# Reading the interface between an antibody Fv and RadA

The site's most distinctive residue was a phenylalanine one position from the end of the target sequence, on a short helix rich in hydrophobic side chains. The target was the bacterial DNA repair protein RadA, possibly just one domain of it, and the binder was an antibody Fv. Every structure and binding outcome here was computed, with nothing measured.

Target sequence: MLSSSEDIAISPRIAFSAEVGLSGEIRPVTRIEQRISEAEKMGFEEILISKYNLKGLDKSRYKAIRINAVSKVEEVFQHLFA

Starting Fv: VH: QVQLQESGPGLVAPSQSLSITCTVSGFSLTKYIDNWVRQPPGKGLEWLGMIHNSGRTYYNSALKSRLSISKDNSKSQVFLKMNSLHTDDTARYYCARMTPSGMPYWGQGTTLTVSS VL: DIVLTQSPASLSASVGETVTITCRASGNLHMFVAWYQQKQGKSPQLLVYSAIKLADGVPSRFSGSGSGTQYSLKINSLQPEDFGSYYCQHILMYPYTFGGGTKLEIK

Numbering runs sequentially along each chain, without an antibody numbering scheme. Initially, the heavy chain surrounded that residue, target Phe81, while the light chain reached along the helix to target Val73 and across to strand residues Ile8 and Val20. Each candidate was built from, and compared with, the best design so far, the incumbent.

## Candidate 1: heavy-chain I33L and M98I

This pair was predicted to bind more weakly. Heavy-chain Ile33 in CDR-H1 had rested against target Phe81, and heavy-chain Met98 in CDR-H3 against both Phe77 and Phe81. Both edits kept hydrophobic character while changing branching, but the complex could not be modelled reliably, leaving the cause open.

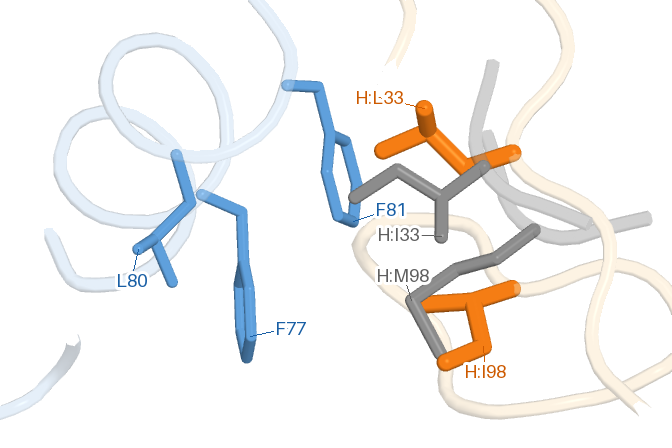
Heavy-chain I33L and M98I near target Phe77, Leu80 and Phe81, with old side chains gray, new ones orange and target residues blue. These views use one predicted model apiece and draw its polar contacts as dashes; the text goes by what most predictions agree on, which may be fewer bonds.

## Candidate 2: heavy-chain P100S and light-chain I52L

Predicted affinity decreased with these edits. Heavy-chain Pro100 had touched target Gln78 and Phe81, and light-chain Ile52 in CDR-L2 had touched target Ser23. Serine gives up proline's rigidity and nonpolar ring, which may have mattered, but this model was also too uncertain to show new contacts.

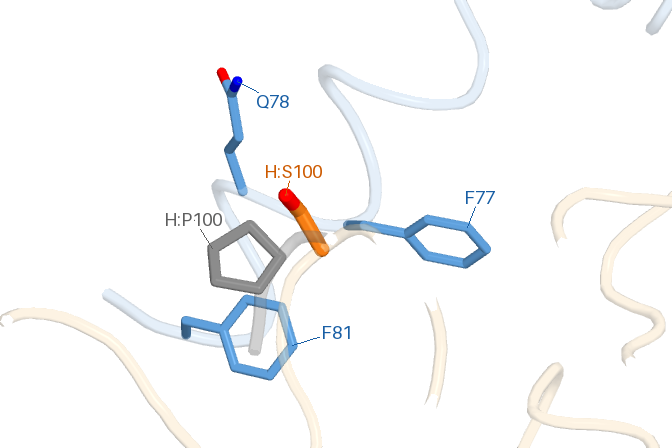
Heavy-chain P100S beside target Phe77, Gln78 and Phe81.

## Candidate 3: light-chain H30I and M93F

The Fv was predicted to bind more tightly. In CDR-L1, Ile30 gave up histidine's hydrogen bond to the target Ser5 backbone, kept Ile8 and Val20, and added Phe16. Light-chain Asn28 took over the hydrogen bond. In CDR-L3, Phe93 left target Ile8 for Met1 and the stretch from Ala9 to Pro12.

An aliphatic side chain plausibly suited the greasy patch around target Phe16, though the edits were not separated. Both were carried forward.

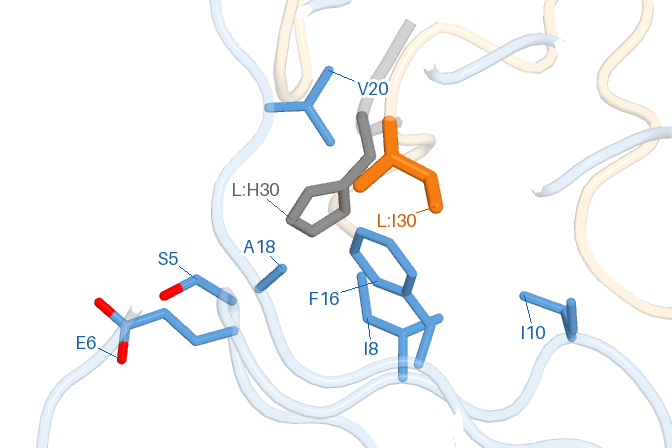
Light-chain H30I among target Ser5, Ile8, Phe16 and Val20.

## Candidate 4: light-chain I30Y and Y94L

These edits were predicted to be very harmful. Light-chain Tyr30 hydrogen-bonded to the target Ser5 backbone but lost Phe16, while light-chain Asn28 lost Ser5 and Ile8. In CDR-L3, Tyr94 had leaned on target Pro12, which leucine only grazed. Either loss of packing could have contributed.

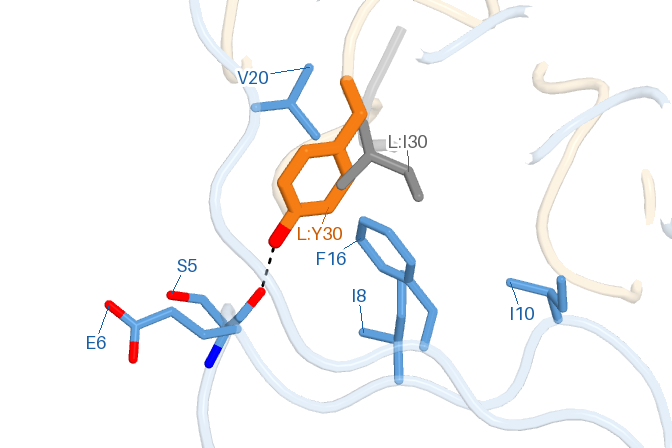
Light-chain I30Y with target Ser5, Ile8, Phe16 and Val20.

## Candidate 5: heavy-chain M98R and light-chain I30F

The candidate was predicted to bind much worse. Heavy-chain Arg98 still met target Phe77 and Phe81, and light-chain Phe30 kept Ile8, Phe16 and Val20. Nearby, light-chain Ile91 lost target Phe77, and light-chain Asn28 and Leu92 lost Ile8. Burying a charge between aromatic rings may have been costly, as may the extra bulk at light-chain position 30.

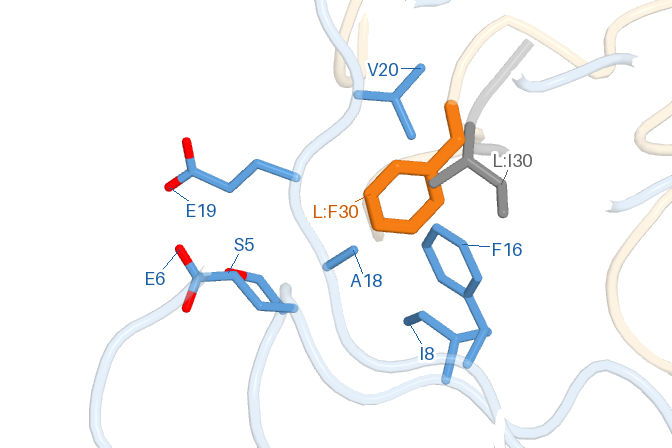
Light-chain I30F facing target Ile8, Phe16 and Val20.

## Candidate 6: light-chain I52Y and Y96F

Here the prediction was for weaker binding. Light-chain Tyr52 turned a glancing contact with target Ser23 into packing and a hydrogen bond to its backbone, and Phe96 in CDR-L3 settled against target Leu80. However, heavy-chain Tyr58 lost target Pro12, while light-chain Leu92 lost Ile8 and Phe93 lost Ala9. The local gains may have come at the strand's expense.

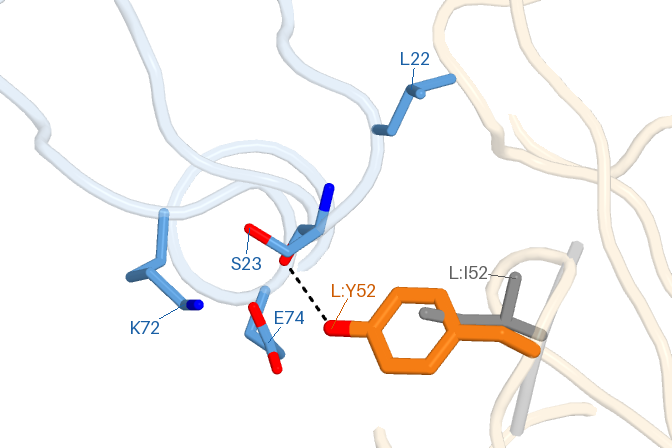
Light-chain I52Y near target Leu22, Ser23, Lys72 and Glu74.

## Candidate 7: heavy-chain I33L and light-chain Y96L

Together these lowered predicted affinity. Heavy-chain Leu33 kept target Phe81, while light-chain Leu96 gave up tyrosine's faint contact with Leu80. Light-chain Met31 lost target Val20, and light-chain Phe93 lost Pro12. Both candidates containing I33L had now fallen short, suggesting a preference for isoleucine's shape without isolating it.

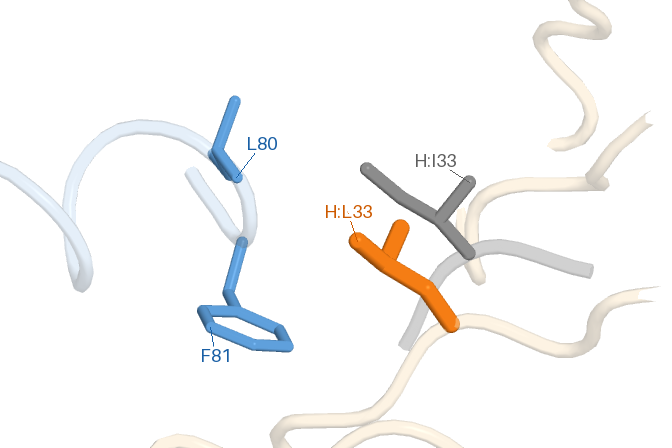
Heavy-chain I33L beside target Leu80 and Phe81.

## Candidate 8: heavy-chain I33P

This single edit was predicted to bind far more weakly. Proline still touched target Phe81, but heavy-chain Lys31 and Pro100 both lost that ring, and heavy-chain Tyr58 lost target Pro12. Proline constrains the backbone and lacks an amide hydrogen, so it probably distorted the pocket around Phe81.

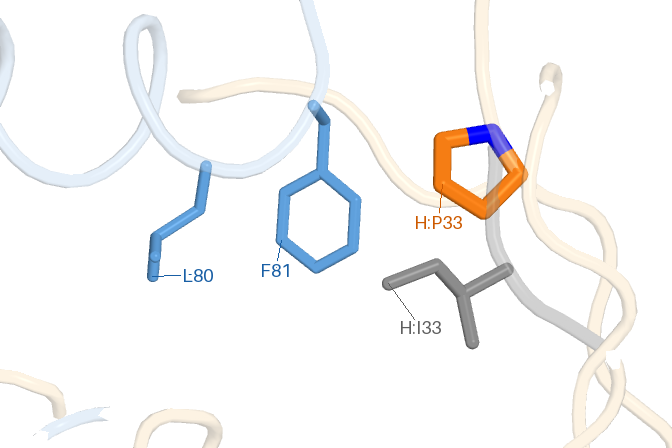
Heavy-chain I33P next to target Leu80 and Phe81.

## Candidate 9: light-chain I30Y

On its own, I30Y caused a large decrease in predicted affinity. As in candidate 4, tyrosine bonded to the target Ser5 backbone and missed Phe16, while light-chain Asn28 lost Ser5 and Ile8. The new hydrogen bond thus only replaced an existing one, apparently at the price of hydrophobic fit. This edit alone could account for candidate 4's result.

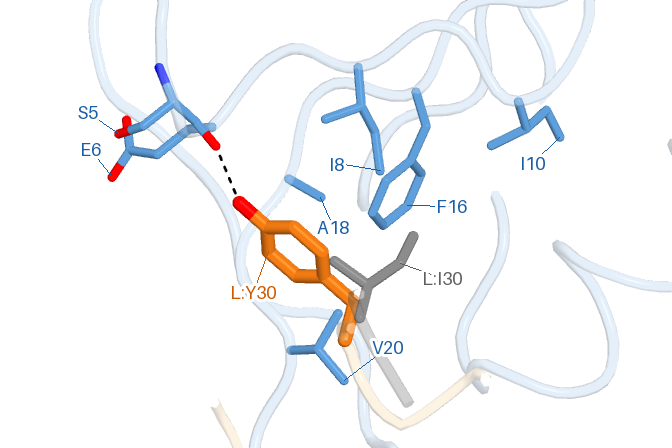
Light-chain I30Y near target Ser5, Ile8, Ile10, Phe16 and Val20.

## Candidate 10: heavy-chain S101K, light-chain S50N and P95T

The trio was predicted to bind better. None of the old residues had a stable target contact in the incumbent. Light-chain Asn50 in CDR-L2 now lay against target Phe77, heavy-chain Lys101 brushed it, and light-chain Thr95 remained out of contact.

Elsewhere, light-chain Phe32 gained target Leu80, and light-chain Phe93 traded packing against Ile10 for a backbone-to-backbone hydrogen bond with it. Removing proline may have freed CDR-L3 to pair with the strand, but the credit could not be divided. All three edits joined the incumbent.

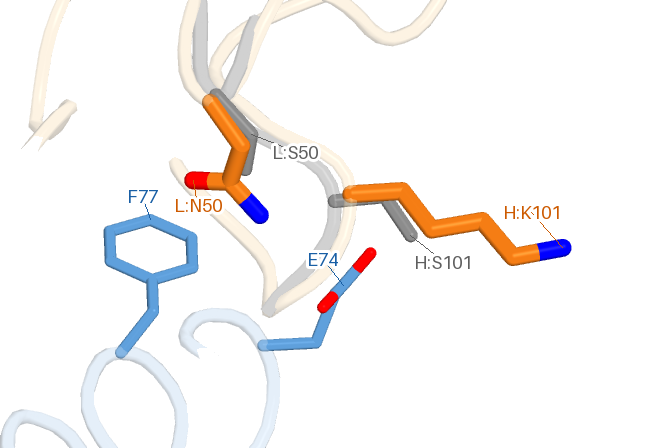
Light-chain S50N and heavy-chain S101K around target Glu74 and Phe77.

## Candidate 11: heavy-chain G102Q, light-chain F32Y and F93L

Predicted binding became much weaker. Heavy-chain Gln102 pressed against target Phe77, which glycine had only skimmed, while light-chain Asn50 lost it. Light-chain Tyr32 in CDR-L1 added hydrogen bonds to the target Val73 and Phe77 backbones but lost Leu80. Light-chain Leu93 kept the strand hydrogen bond while losing target Met1 and Pro12. Added polar contacts apparently did not repay the lost packing, though no one edit could be blamed.

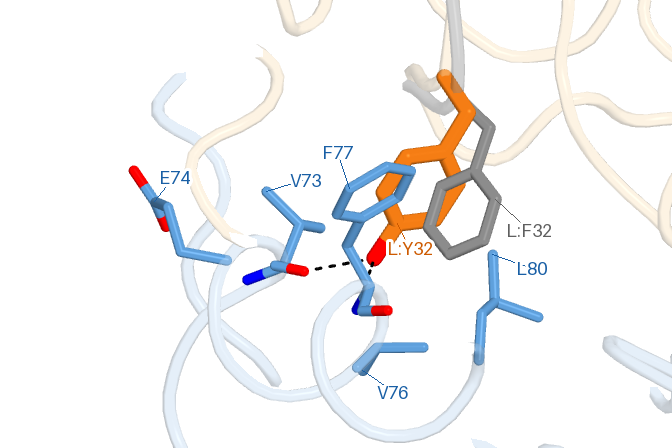
Light-chain F32Y against target Val73, Val76, Phe77 and Leu80.

## Candidate 12: heavy-chain Y32L and light-chain F32V

The combination was predicted to be harmful. Heavy-chain position 32 only grazed target Phe81 with either residue, although neighbouring Lys31 lost that contact. Light-chain Phe32 had spanned target Val73, Val76, Phe77 and Leu80, whereas valine reached only Phe77. A side chain too small to cover the helix face was the likelier explanation.

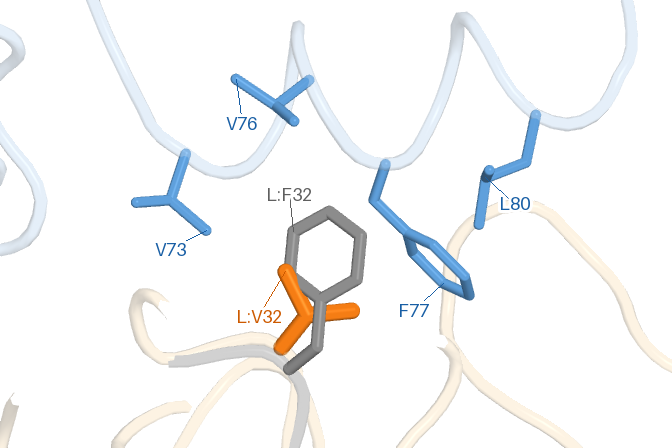
Light-chain F32V facing target Val73, Val76, Phe77 and Leu80.

## Candidate 13: light-chain M31I

With this edit, the Fv was predicted to bind far worse. Met31 in CDR-L1 had reached target Val20, while isoleucine touched Val73 instead. Light-chain Asn28 lost its bond to target Ser5, light-chain Phe32 lost Leu80, and light-chain Asn50 lost Phe77. Branching close to the backbone may have shifted a loop that needed methionine's flexible reach.

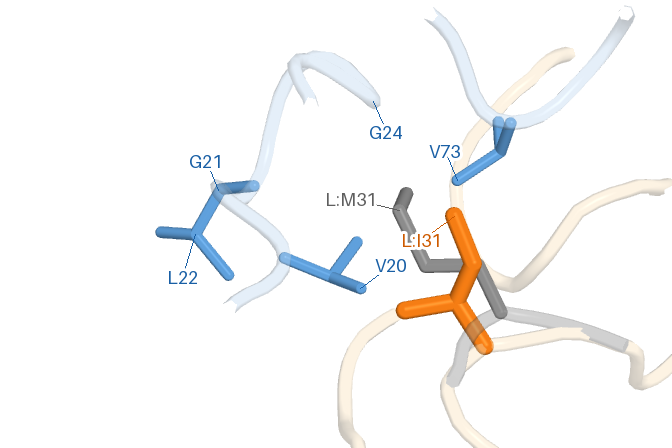
Light-chain M31I near target Val20, Leu22 and Val73.

## Candidate 14: heavy-chain N53S and light-chain Y96L

Predicted affinity increased with this pair. Heavy-chain Asn53 in CDR-H2 had been marginally in touch with target Phe81, and serine made no lasting contact. Neither did either residue at light-chain position 96. Heavy-chain Met98 and light-chain Ile91 even lost target Phe77, so the contacts did not explain the gain.

Both edits were kept. Y96L had also appeared in candidate 7, with a different partner edit and background, so its own effect remained unclear.

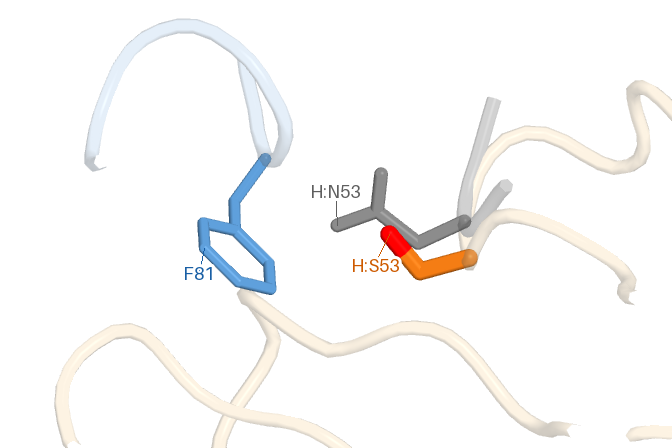
Heavy-chain N53S beside target Phe81.

## Candidate 15: heavy-chain R56L and light-chain Y94R

This version was predicted to bind more weakly. Heavy-chain Leu56 in CDR-H2 removed a positive charge near target Arg13 but made no stable contact. Light-chain Tyr94 had by now been lying against target Ser11, Pro12 and Leu80 and hydrogen-bonding to the Leu80 backbone. Arginine merely brushed Pro12, and light-chain Phe93 lost its bond to target Ile10. Losing this bridge between strand and helix probably outweighed any relief from repulsion.

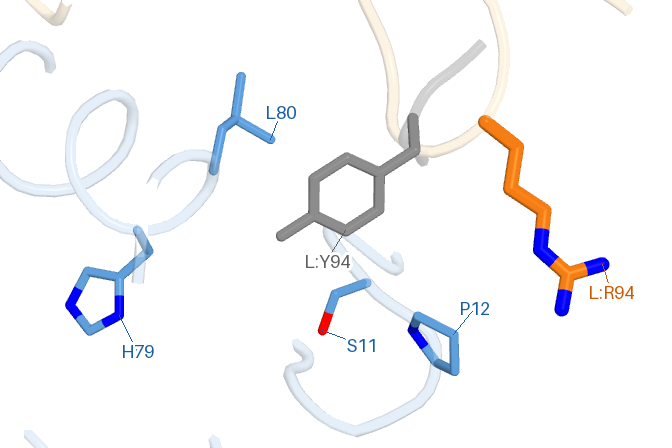
Light-chain Y94R near target Ser11, Pro12, His79 and Leu80.

## Candidate 16: heavy-chain I33N and light-chain Y94D

A steep fall in predicted affinity followed these edits. Heavy-chain Asn33 exchanged packing against target Leu80 and Phe81 for a hydrogen bond to the Phe81 backbone. Light-chain Asp94 retained only a faint contact with target Pro12. Heavy-chain His52 also lost its bonds to the target Leu80 and Ala82 backbones. Both edits placed small polar groups against largely nonpolar surface, a plausible reason for the drop.

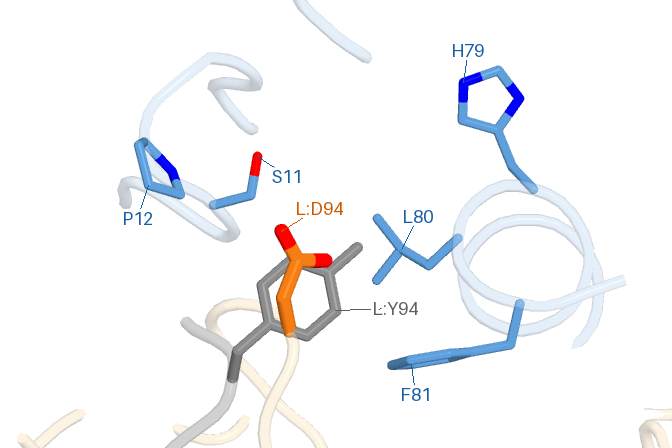
Light-chain Y94D with target Ser11, Pro12, Leu80 and Phe81.

## Candidate 17: light-chain F32P

The edit was predicted to be severely harmful. Phe32 had covered target Ile10, Val73, Val76, Phe77 and Leu80, and proline kept only Val73. Light-chain Met31 also lost target Val20, and light-chain Asn50 lost Phe77. The missing ring probably left a hole, perhaps compounded by backbone strain in CDR-L1.

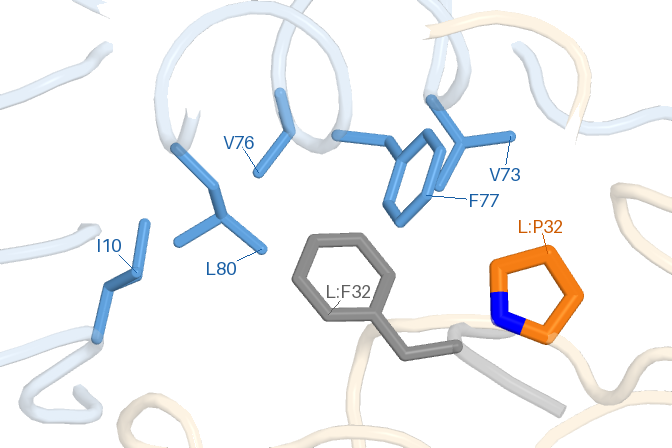
Light-chain F32P among target Ile10, Val73, Val76, Phe77 and Leu80.

## Candidate 18: light-chain F93M

Restoring the original methionine was predicted to be helpful. Like phenylalanine, it lay along target Ala9, Ser11 and Pro12 and kept the backbone hydrogen bond with Ile10, so the contacts offered no explanation. The ring was evidently unnecessary in this background, hinting that H30I had driven candidate 3's gain. The edit was kept.

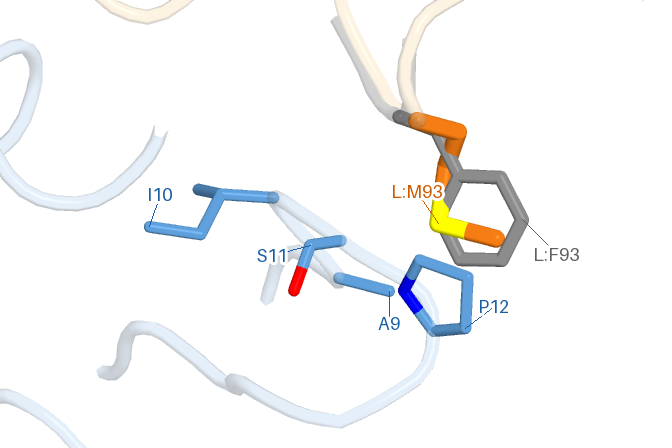
Light-chain F93M along target Ala9, Ile10, Ser11 and Pro12.

## The resulting design

Candidate 18 was the best overall, with a confidently modelled interface, and was predicted to bind far more tightly than the start. It carried heavy-chain N53S and S101K, plus light-chain H30I, S50N, P95T and Y96L.

Final Fv: VH: QVQLQESGPGLVAPSQSLSITCTVSGFSLTKYIDNWVRQPPGKGLEWLGMIHSSGRTYYNSALKSRLSISKDNSKSQVFLKMNSLHTDDTARYYCARMTPKGMPYWGQGTTLTVSS VL: DIVLTQSPASLSASVGETVTITCRASGNLIMFVAWYQQKQGKSPQLLVYNAIKLADGVPSRFSGSGSGTQYSLKINSLQPEDFGSYYCQHILMYTLTFGGGTKLEIK

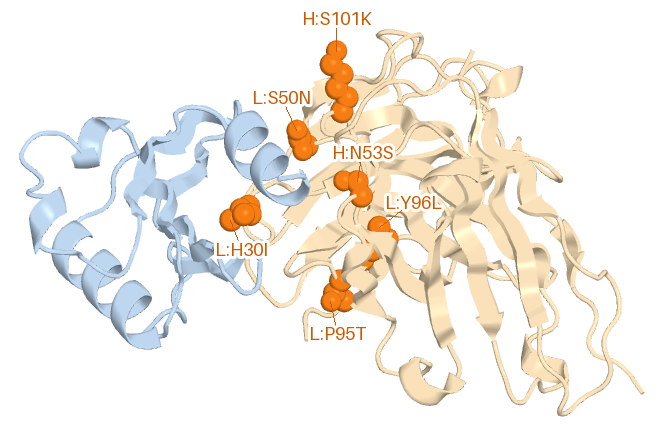
The final complex, with the target pale blue, the binder pale orange and side chains that differ from the start as orange spheres.

## What this target wants from a binder

The predictions favored close hydrophobic cover of the terminal helix. Heavy-chain Ile33, Met98 and Pro100 surrounded target Phe81, with heavy-chain His52 hydrogen-bonding to the adjacent backbone. Light-chain position 32 did best as phenylalanine, spanning target Val73 to Leu80. Light-chain Asn50 touched target Phe77, and light-chain Lys53 kept a salt bridge to Glu74, though it was never varied.

On the strands, the models favored aliphatic light-chain Ile30 against target Ile8, Phe16 and Val20, with flexible light-chain Met31 beside it. Light-chain Met93 paired its backbone with target Ile10, and light-chain Tyr94 linked target Pro12 to Leu80.

The clearest things to avoid, each predicted to be very harmful alone, were proline at heavy-chain 33 or light-chain 32, tyrosine at light-chain 30, and isoleucine at light-chain 31. Evidence from combined edits also argued against charge at heavy-chain 98 or light-chain 94. More broadly, the predictions disfavored gaining a hydrogen bond at the cost of hydrophobic packing.